Fitting a nanobody to an acidic, aromatic patch of CutA

A surface that mixes carboxylates, aromatic rings and exposed backbone is a demanding one to bind. Its polar groups need new partners when they give up water, while its rings need close nonpolar contact. The site explored here, on the divalent-cation tolerance protein CutA from Methylococcaceae, poses both problems at once. All the structures and binding outcomes that follow are computed from models of the complex, not measured.

The target sequence: MQECVVLSTSPDPDTARNLARRLVELELAACVNVIPGIESHYRWNGALECESEHLLLIKTHESRLIALEREIRKMVPYETPEFLVLPMKGGSEDYLAWMRQGLGLEVGS

The starting nanobody: QVQLVESGGGLVQAGGSLRLSCAASGRTLSSFAMAWFRQAPGKEREFVAAVKRSGDTFYADSVKGRFTISRDNAKNTVFLQMNSLKPEDTAVYYCAAISPRGAATSVSSNYYWGQGTQVTVSS

Here is the predicted structure of the unmutated complex.
């Protein structure tokens, strides 16, 4: 079972904040970092585009990915939202334990 | 290669209703997220409502509960039902077809834009 960082984007700070809060409330993310001021350069319809966006680093677990993507698609106004899964090679023992607790993956006996 | 034509604008008293239509030609709207924007005199164009291909909808806070966006892919048309209109809703309303990577809530010169329809709400 694998902890992950998911990369996603938001077009504005209110969308980013609402999404980050919602994902933590639903235990779909242990933590979401919101990084403002990124530029996204890409090609569309024969032209080069540049958009200002917010980057989200979503600390989560592979068991949450299906529900996580579903929630993001409902909350962001992109037709093709960014959803890139980066498996975590490792991390400090106490940080990873904290993540699993926040995701509801450790059940008290 | 998509042409968008808005219609249904006009003069209406506060509290009244209007239904805007946006007809597309050249390509089917089923390929796009669609949105309505508006621009009042002396102000920047602002987001009003959007509908994704999935049917998911998004609204500006100022219009939530009063406006409803919908699409009819068979008629290649998107609509904006505007209820409980206020003088602050007075603007030129623009229909847009959104690029796949574009946010439906953001203005971009590279979206396909209609020419706009005037809505005037008198007090």
């Amino acid at each position: 079972m694998q902890e992950c960082v998911v990369l996603s984007t938001s077009p504005d700070p209110d969308t980013a904040r609402n999404l980050a809060r919602r994902l933590v409330e639903l235990e779909l993310a242990a933590c979401v970092n919101v990084i403002p001021g990124i530029e996204s350069h890409y090609r569309w319809n024969g032209a080069l585009e540049c958009e200002s966006e917010h980057l989200l680093l979503i600390k989560t677990h592979e068991s949450r990915l299906i529900a996580l993507e579903r929630e993001i698609r409902k909350m962001v106004p992109y037709e093709t939202p960014e959803f890139l899964v980066l498996p975590m090679k490792g991390g400090s023992e106490d940080y990873l334990a904290w993540m699993r607790q926040g995701l509801g993956l450790e059940v008290g006996s | 290669q998509v042409q968008l034509v808005e219609s249904g604008g006009g003069l209406v008293q506060a509290g009244g209703s209007l239904r805007l239509s946006c007809a597309a030609s050249g390509r089917t709207l089923s390929s796009f997220a669609m949105a309505w924007f508006r621009q009042a005199p002396g102000k920047e164009r602002e987001f009003v409502a959007a509908v994704k291909r999935s049917g998911d909808t998004f609204y500006a806070d100022s219009v939530k509960g009063r406006f409803t966006i919908s699409r009819d892919n068979a008629k290649n048309t998107v609509f904006l039902q505007m209820n409980s209109l206020k003088p602050e809703d007075t603007a030129v309303y623009y229909c847009a077809a959104i690029s796949p990577r574009g946010a439906a809530t953001s203005v971009s010169s590279n979206y396909y834009w209609g020419q706009g329809t005037q809505v005037t709400v008198s007090s």

Residues are numbered sequentially along each chain, without an antibody numbering scheme. The nanobody's CDR2 loop lies along target residues Arg73 to Glu79, while CDR3 spans Pro11, Tyr42, Trp44, the stretch from Pro77 to Thr80, and the acidic strand carrying Glu49, Glu51 and Glu53. Each trial alters the best design so far, called the reference, and is compared with it.

Trial 1 is N110R. In CDR3, Asn110 rests against the target's Trp44 and hydrogen-bonds to Glu49. The variant scores below the reference, and its placement on the target is uncertain. Arginine might seem a natural partner for glutamate, but with no dependable structure, the reason for the drop stays open.

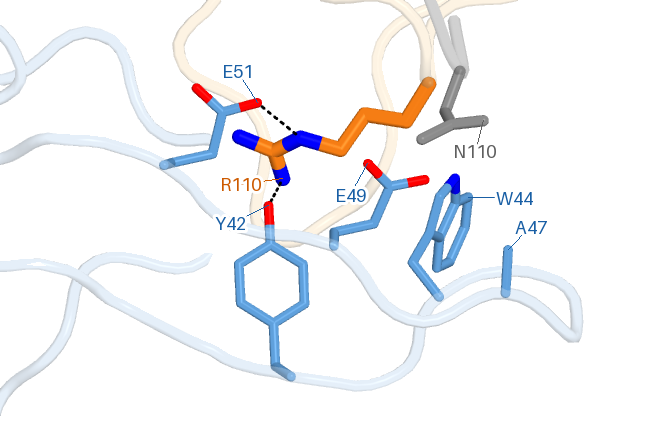
N110R near target Trp44 and Glu49, with the old side chain gray, the new one orange and target residues blue. In every panel, a dashed line is a polar contact in that particular model; a bond that most other predictions lack is treated as absent in the text.

Trial 2 makes G102S in CDR3, where the glycine only grazes the target's Pro77, Tyr78 and Glu79. Predicted affinity is essentially unchanged. The serine hydrogen-bonds to target Tyr42 and Glu51, so there is room for a side chain, but these bonds may only repay the cost of displacing water. Gly102 stays.

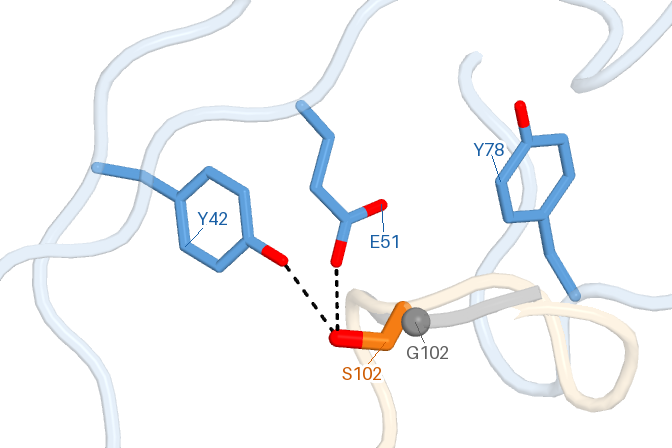
G102S with target Tyr42, Glu51 and Tyr78.

Trial 3 tests P100E. This CDR3 proline leans on the target's Trp44 and forms a backbone-to-backbone hydrogen bond with Thr80. The variant underperforms in silico and has no reliable binding geometry. Plausibly, glutamate loosens a loop that proline held in shape, while bringing negative charge to an already acidic surface.

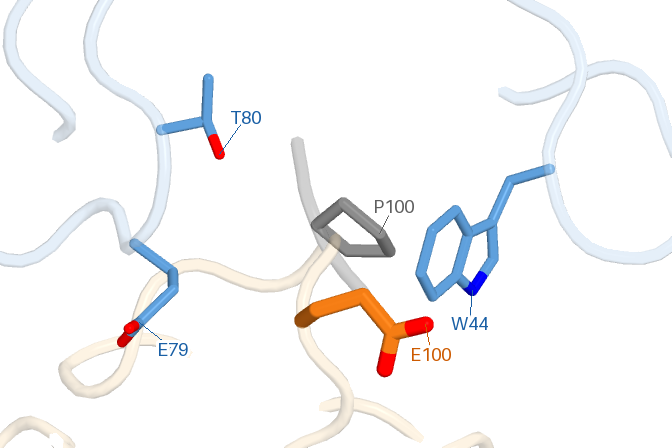
P100E with target Trp44, Glu79 and Thr80.

Trial 4 combines K52P+S99W. Lys52, in CDR2, lies against the target's Tyr78 and hydrogen-bonds to the backbone of Arg73, Val76 and Tyr78; Ser99, in CDR3, touches Trp44. Predicted affinity decreases sharply, and the model cannot settle on a complex. Proline cannot supply lysine's hydrogen bonds, and tryptophan may be too bulky, so either could be responsible.

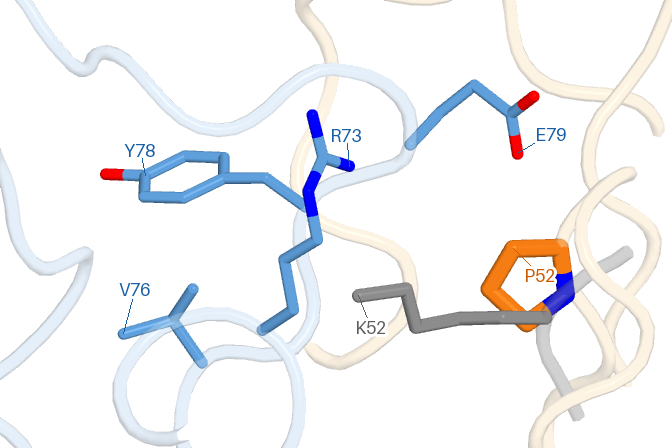
K52P with target Arg73, Val76, Tyr78 and Glu79.

Trial 5 pairs G102R+S106P in CDR3. Gly102 skims the target's Pro77 to Glu79, and Ser106 just reaches Pro11. The pair scores far below the reference, with no trustworthy placement. Proline may force an awkward bend in the loop, or arginine may crowd the interface, but the two effects cannot be separated.

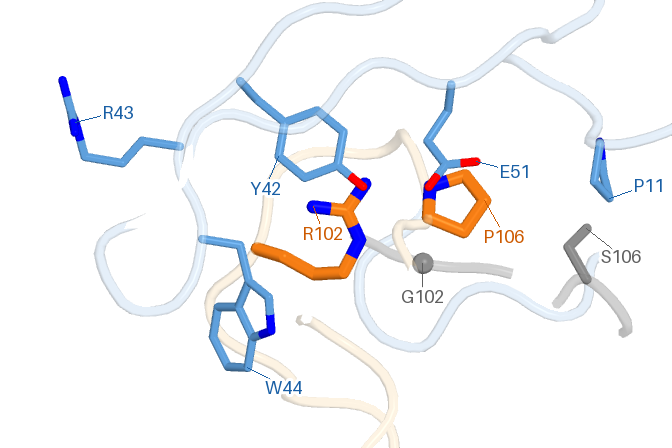
G102R+S106P, laid onto the earlier design's pose, with target Pro11, Tyr42, Trp44 and Glu51.

Trial 6 makes S99T, adding a methyl group to the serine beside the target's Trp44. The result is a large decrease in predicted affinity and a poorly defined complex. Threonine branches right next to the backbone, which could disturb the shape of CDR3 or its fit against the indole ring.

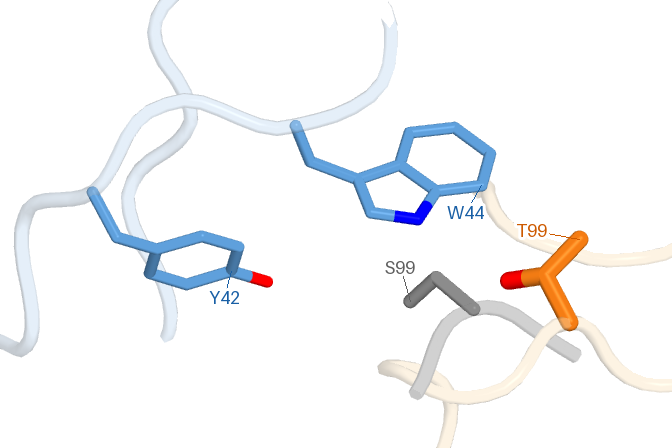
S99T with target Tyr42 and Trp44.

Trial 7 is S106K, at the serine that brushes the target's Pro11. It outperforms the reference in silico. Lys106 lies against Pro11 and hydrogen-bonds to the backbone of Pro11 and Ser52, while the binder's Arg101 gains contact with target Thr80. Lysine's length probably lets it reach carbonyl oxygens that serine could not. This design becomes the reference.

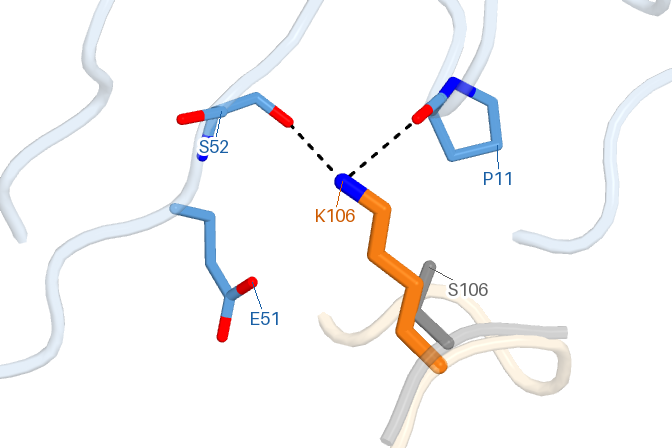
S106K with target Pro11, Glu51 and Ser52.

Trial 8 introduces A104S+Y112S in CDR3. Ala104 shares a backbone hydrogen bond with the target's Pro77, and Tyr112 makes only glancing contact with Asn45. The variant scores well below the reference and cannot be placed with confidence. Serine could in principle keep the backbone bond, so the contacts offer no clear explanation; the lost tyrosine ring may have supported the loop itself.

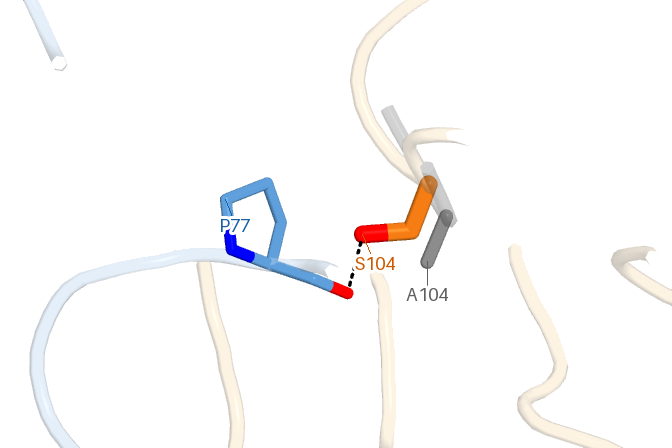
A104S with target Pro77.

Trial 9 returns to N110R, now with Lys106 present. Asn110 touches and hydrogen-bonds to the target's Glu49. Predicted affinity decreases. Arg110 does form a salt bridge with Glu49, but the binder's Arg101 loses its contact with Thr80. In this setting, the new ion pair apparently fails to offset a disturbance elsewhere in the loop.

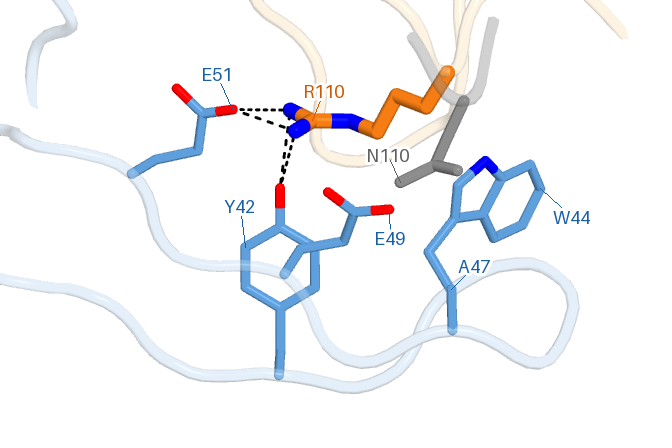
N110R with target Tyr42, Trp44, Glu49 and Glu51.

Trial 10 makes R53G in CDR2. Arg53 lies against the target's Glu79, forms a salt bridge with it, and also hydrogen-bonds to it through the binder's backbone. The variant scores above the reference. Only the backbone bond remains, which suggests that the salt bridge was worth little, or that glycine lets the loop settle more comfortably. Gly53 is carried forward.

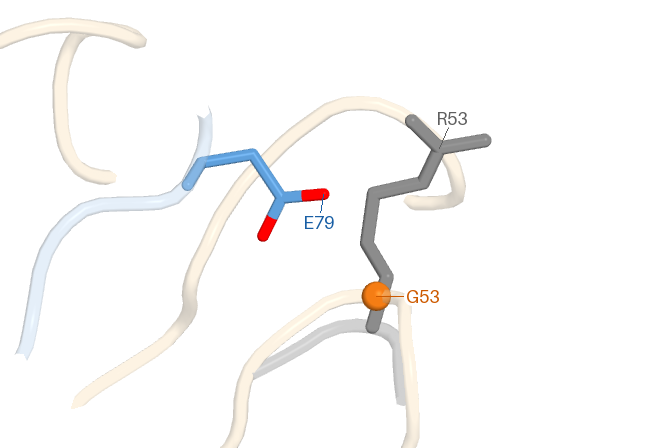
R53G with target Glu79.

Trial 11 combines S99Q+G102K. Ser99 touches the target's Trp44, while Gly102 sits loosely near Tyr42 and Pro77 to Glu79. Predicted affinity increases, and both substitutions join the reference. Gln99 keeps the Trp44 contact and, unlike threonine, has no branch beside the backbone. Lys102 forms salt bridges with Glu49 and Glu51. That charge pairing is an appealing explanation, though neither substitution is tested alone.

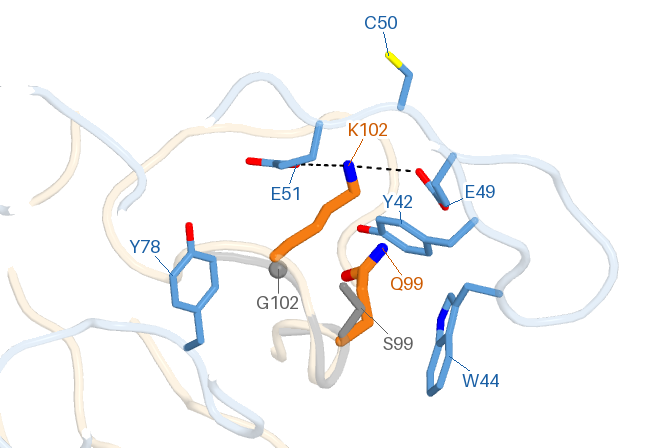
S99Q+G102K with target Tyr42, Trp44, Glu49 and Glu51.

Trial 12 tests P100S+T105L in CDR3. Pro100 meets the target's Trp44 and now makes backbone hydrogen bonds with Glu79 and Thr80; Thr105 rests on Pro77. The variant underperforms badly in silico, leaving its position unresolved. A second poor result without Pro100 fits the idea that its ring organizes the loop, although the larger leucine may also be at fault.

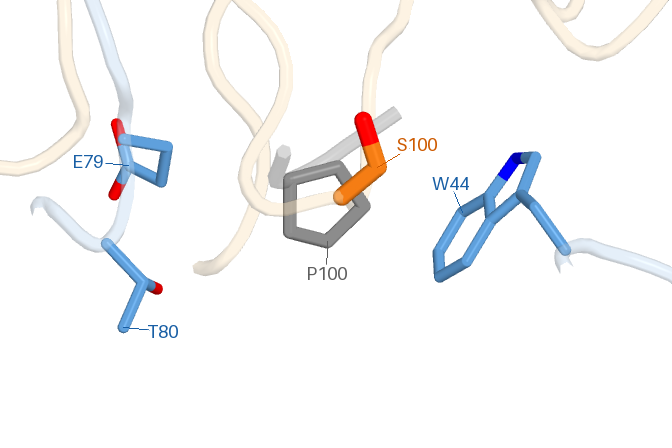
P100S with target Trp44, Glu79 and Thr80.

Trial 13 is D56V+N110R. Asp56, in CDR2, contacts the target's Lys74, and Asn110 hydrogen-bonds to Glu49. Together they score above the reference, and both are kept. Val56 stays against Lys74, perhaps suiting its hydrocarbon stem. Arg110 forms a salt bridge with Glu49, and the binder's Tyr112 comes to rest on Trp44. Since N110R alone lowered predicted affinity in earlier designs, the gain may come from valine, or from arginine fitting better in the altered loop.

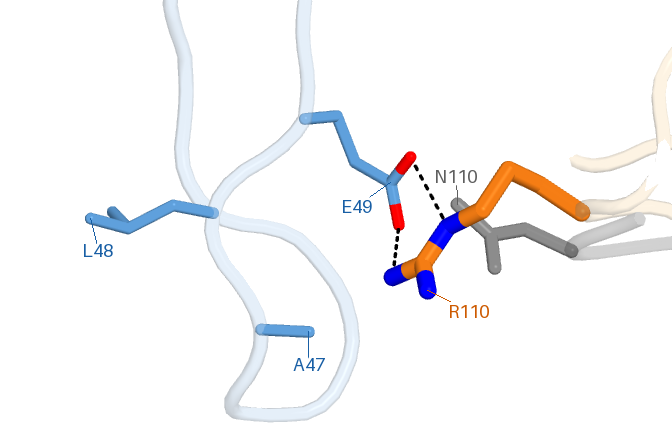
N110R with target Ala47, Leu48 and Glu49.

Trial 14 makes Q99K+R110Y, replacing the glutamine against the target's Trp44 and the arginine paired with Glu49. Predicted affinity decreases steeply, and no convincing complex emerges. Tyrosine cannot keep the salt bridge, and lysine may sit poorly in an already positive loop; either could account for the loss.

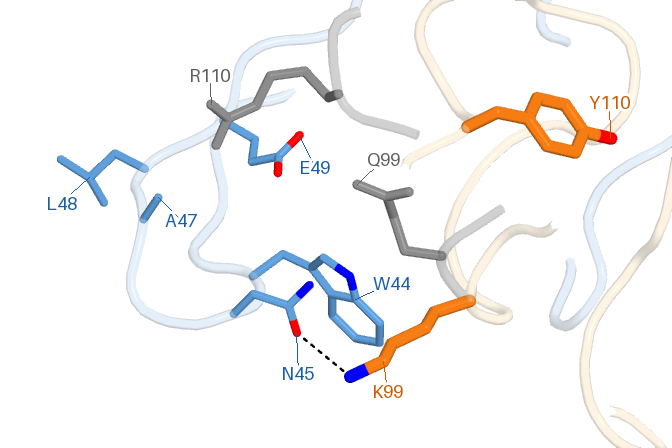
Q99K+R110Y with target Trp44, Asn45 and Glu49.

Trial 15 pairs F32W+K106R. Phe32, in CDR1, touches the target's Trp44, while Lys106 lies on Pro11 and bonds to the backbone of Pro11 and Ser52. The variant scores below the reference. Trp32 still meets Trp44, and Arg106 still touches Pro11, but its backbone bond is now to Ser52 alone. The binder's Arg101 also loses a hydrogen bond to Thr9 and a salt bridge with Glu53. One or both larger side chains may nudge CDR3 out of position.

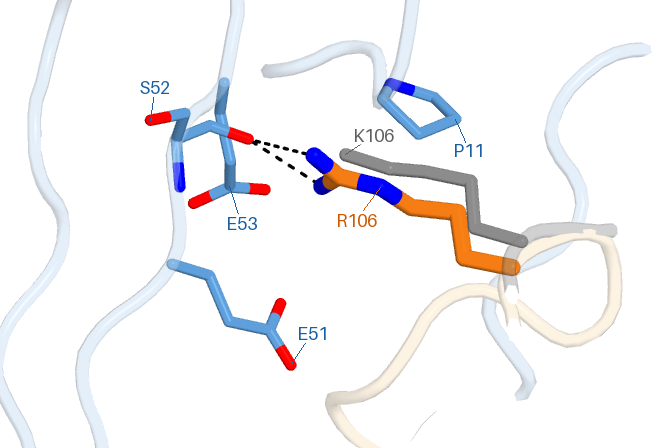
K106R with target Pro11, Glu51, Ser52 and Glu53.

Trial 16 is S30D in CDR1, where the serine has only marginal contact with the target's Glu79. It scores about level with the reference. Asp30 is just as peripheral, probably too exposed to water for its charge to matter. Ser30 stays.

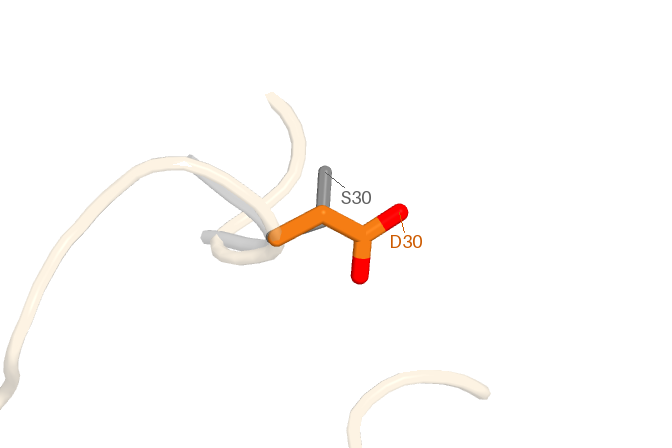
S30D, with no target residue close enough to be drawn.

Trial 17 combines A103M+T105Y in CDR3. Ala103 nestles against the target's Pro11 and Tyr78, and Thr105 against Pro77. The pair underperforms by a wide margin in silico, with no dependable placement. Both side chains grow considerably where the loop already meets the target, so crowding is a likely cause.

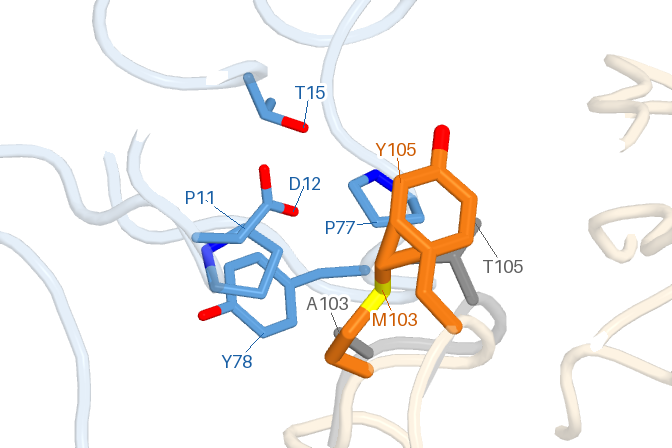
A103M+T105Y with target Pro11, Pro77 and Tyr78.

The best design overall comes from trial 13 and carries R53G+D56V+S99Q+G102K+S106K+N110R. It scores far above the starting nanobody, and its interface is predicted with confidence.

The final sequence: QVQLVESGGGLVQAGGSLRLSCAASGRTLSSFAMAWFRQAPGKEREFVAAVKGSGVTFYADSVKGRFTISRDNAKNTVFLQMNSLKPEDTAVYYCAAIQPRKAATKVSSRYYWGQGTQVTVSS

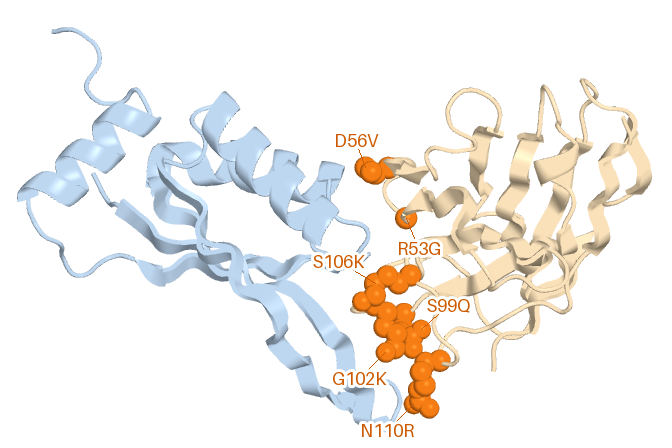
The final complex, with the target pale blue, the binder pale orange and side chains that differ from the start as orange spheres.

The predictions favor a binder that offers well-placed positive charge to CutA's acidic strand: Arg101 for Glu53, Lys102 for Glu49 and Glu51, and Arg110 for Glu49, though that last arginine is supported only in combination. They also favor hydrogen bonds to the target's backbone, with Lys52 addressing Arg73, Val76 and Tyr78, and Lys106 addressing Pro11 and Ser52. The binder's own backbone at Gly53, Pro100 and Ala104 bonds to the stretch from Pro77 to Thr80.

For close packing, the modelled interface surrounds target Trp44 with Phe32, Gln99, Pro100 and Tyr112, and lays Val56 and Phe58 along Lys74 to Pro77. Compact residues at binder positions 103 and 105 appear to suit the surface around Pro11, Pro77 and Tyr78. The predictions argue against threonine at 99 and against replacing Pro100 and, less certainly because those changes came in pairs, against losing Lys52 or adding bulk at 103 and 105. They also caution against prizing every salt bridge, since the one from Arg53 to target Glu79 is better left out in these models.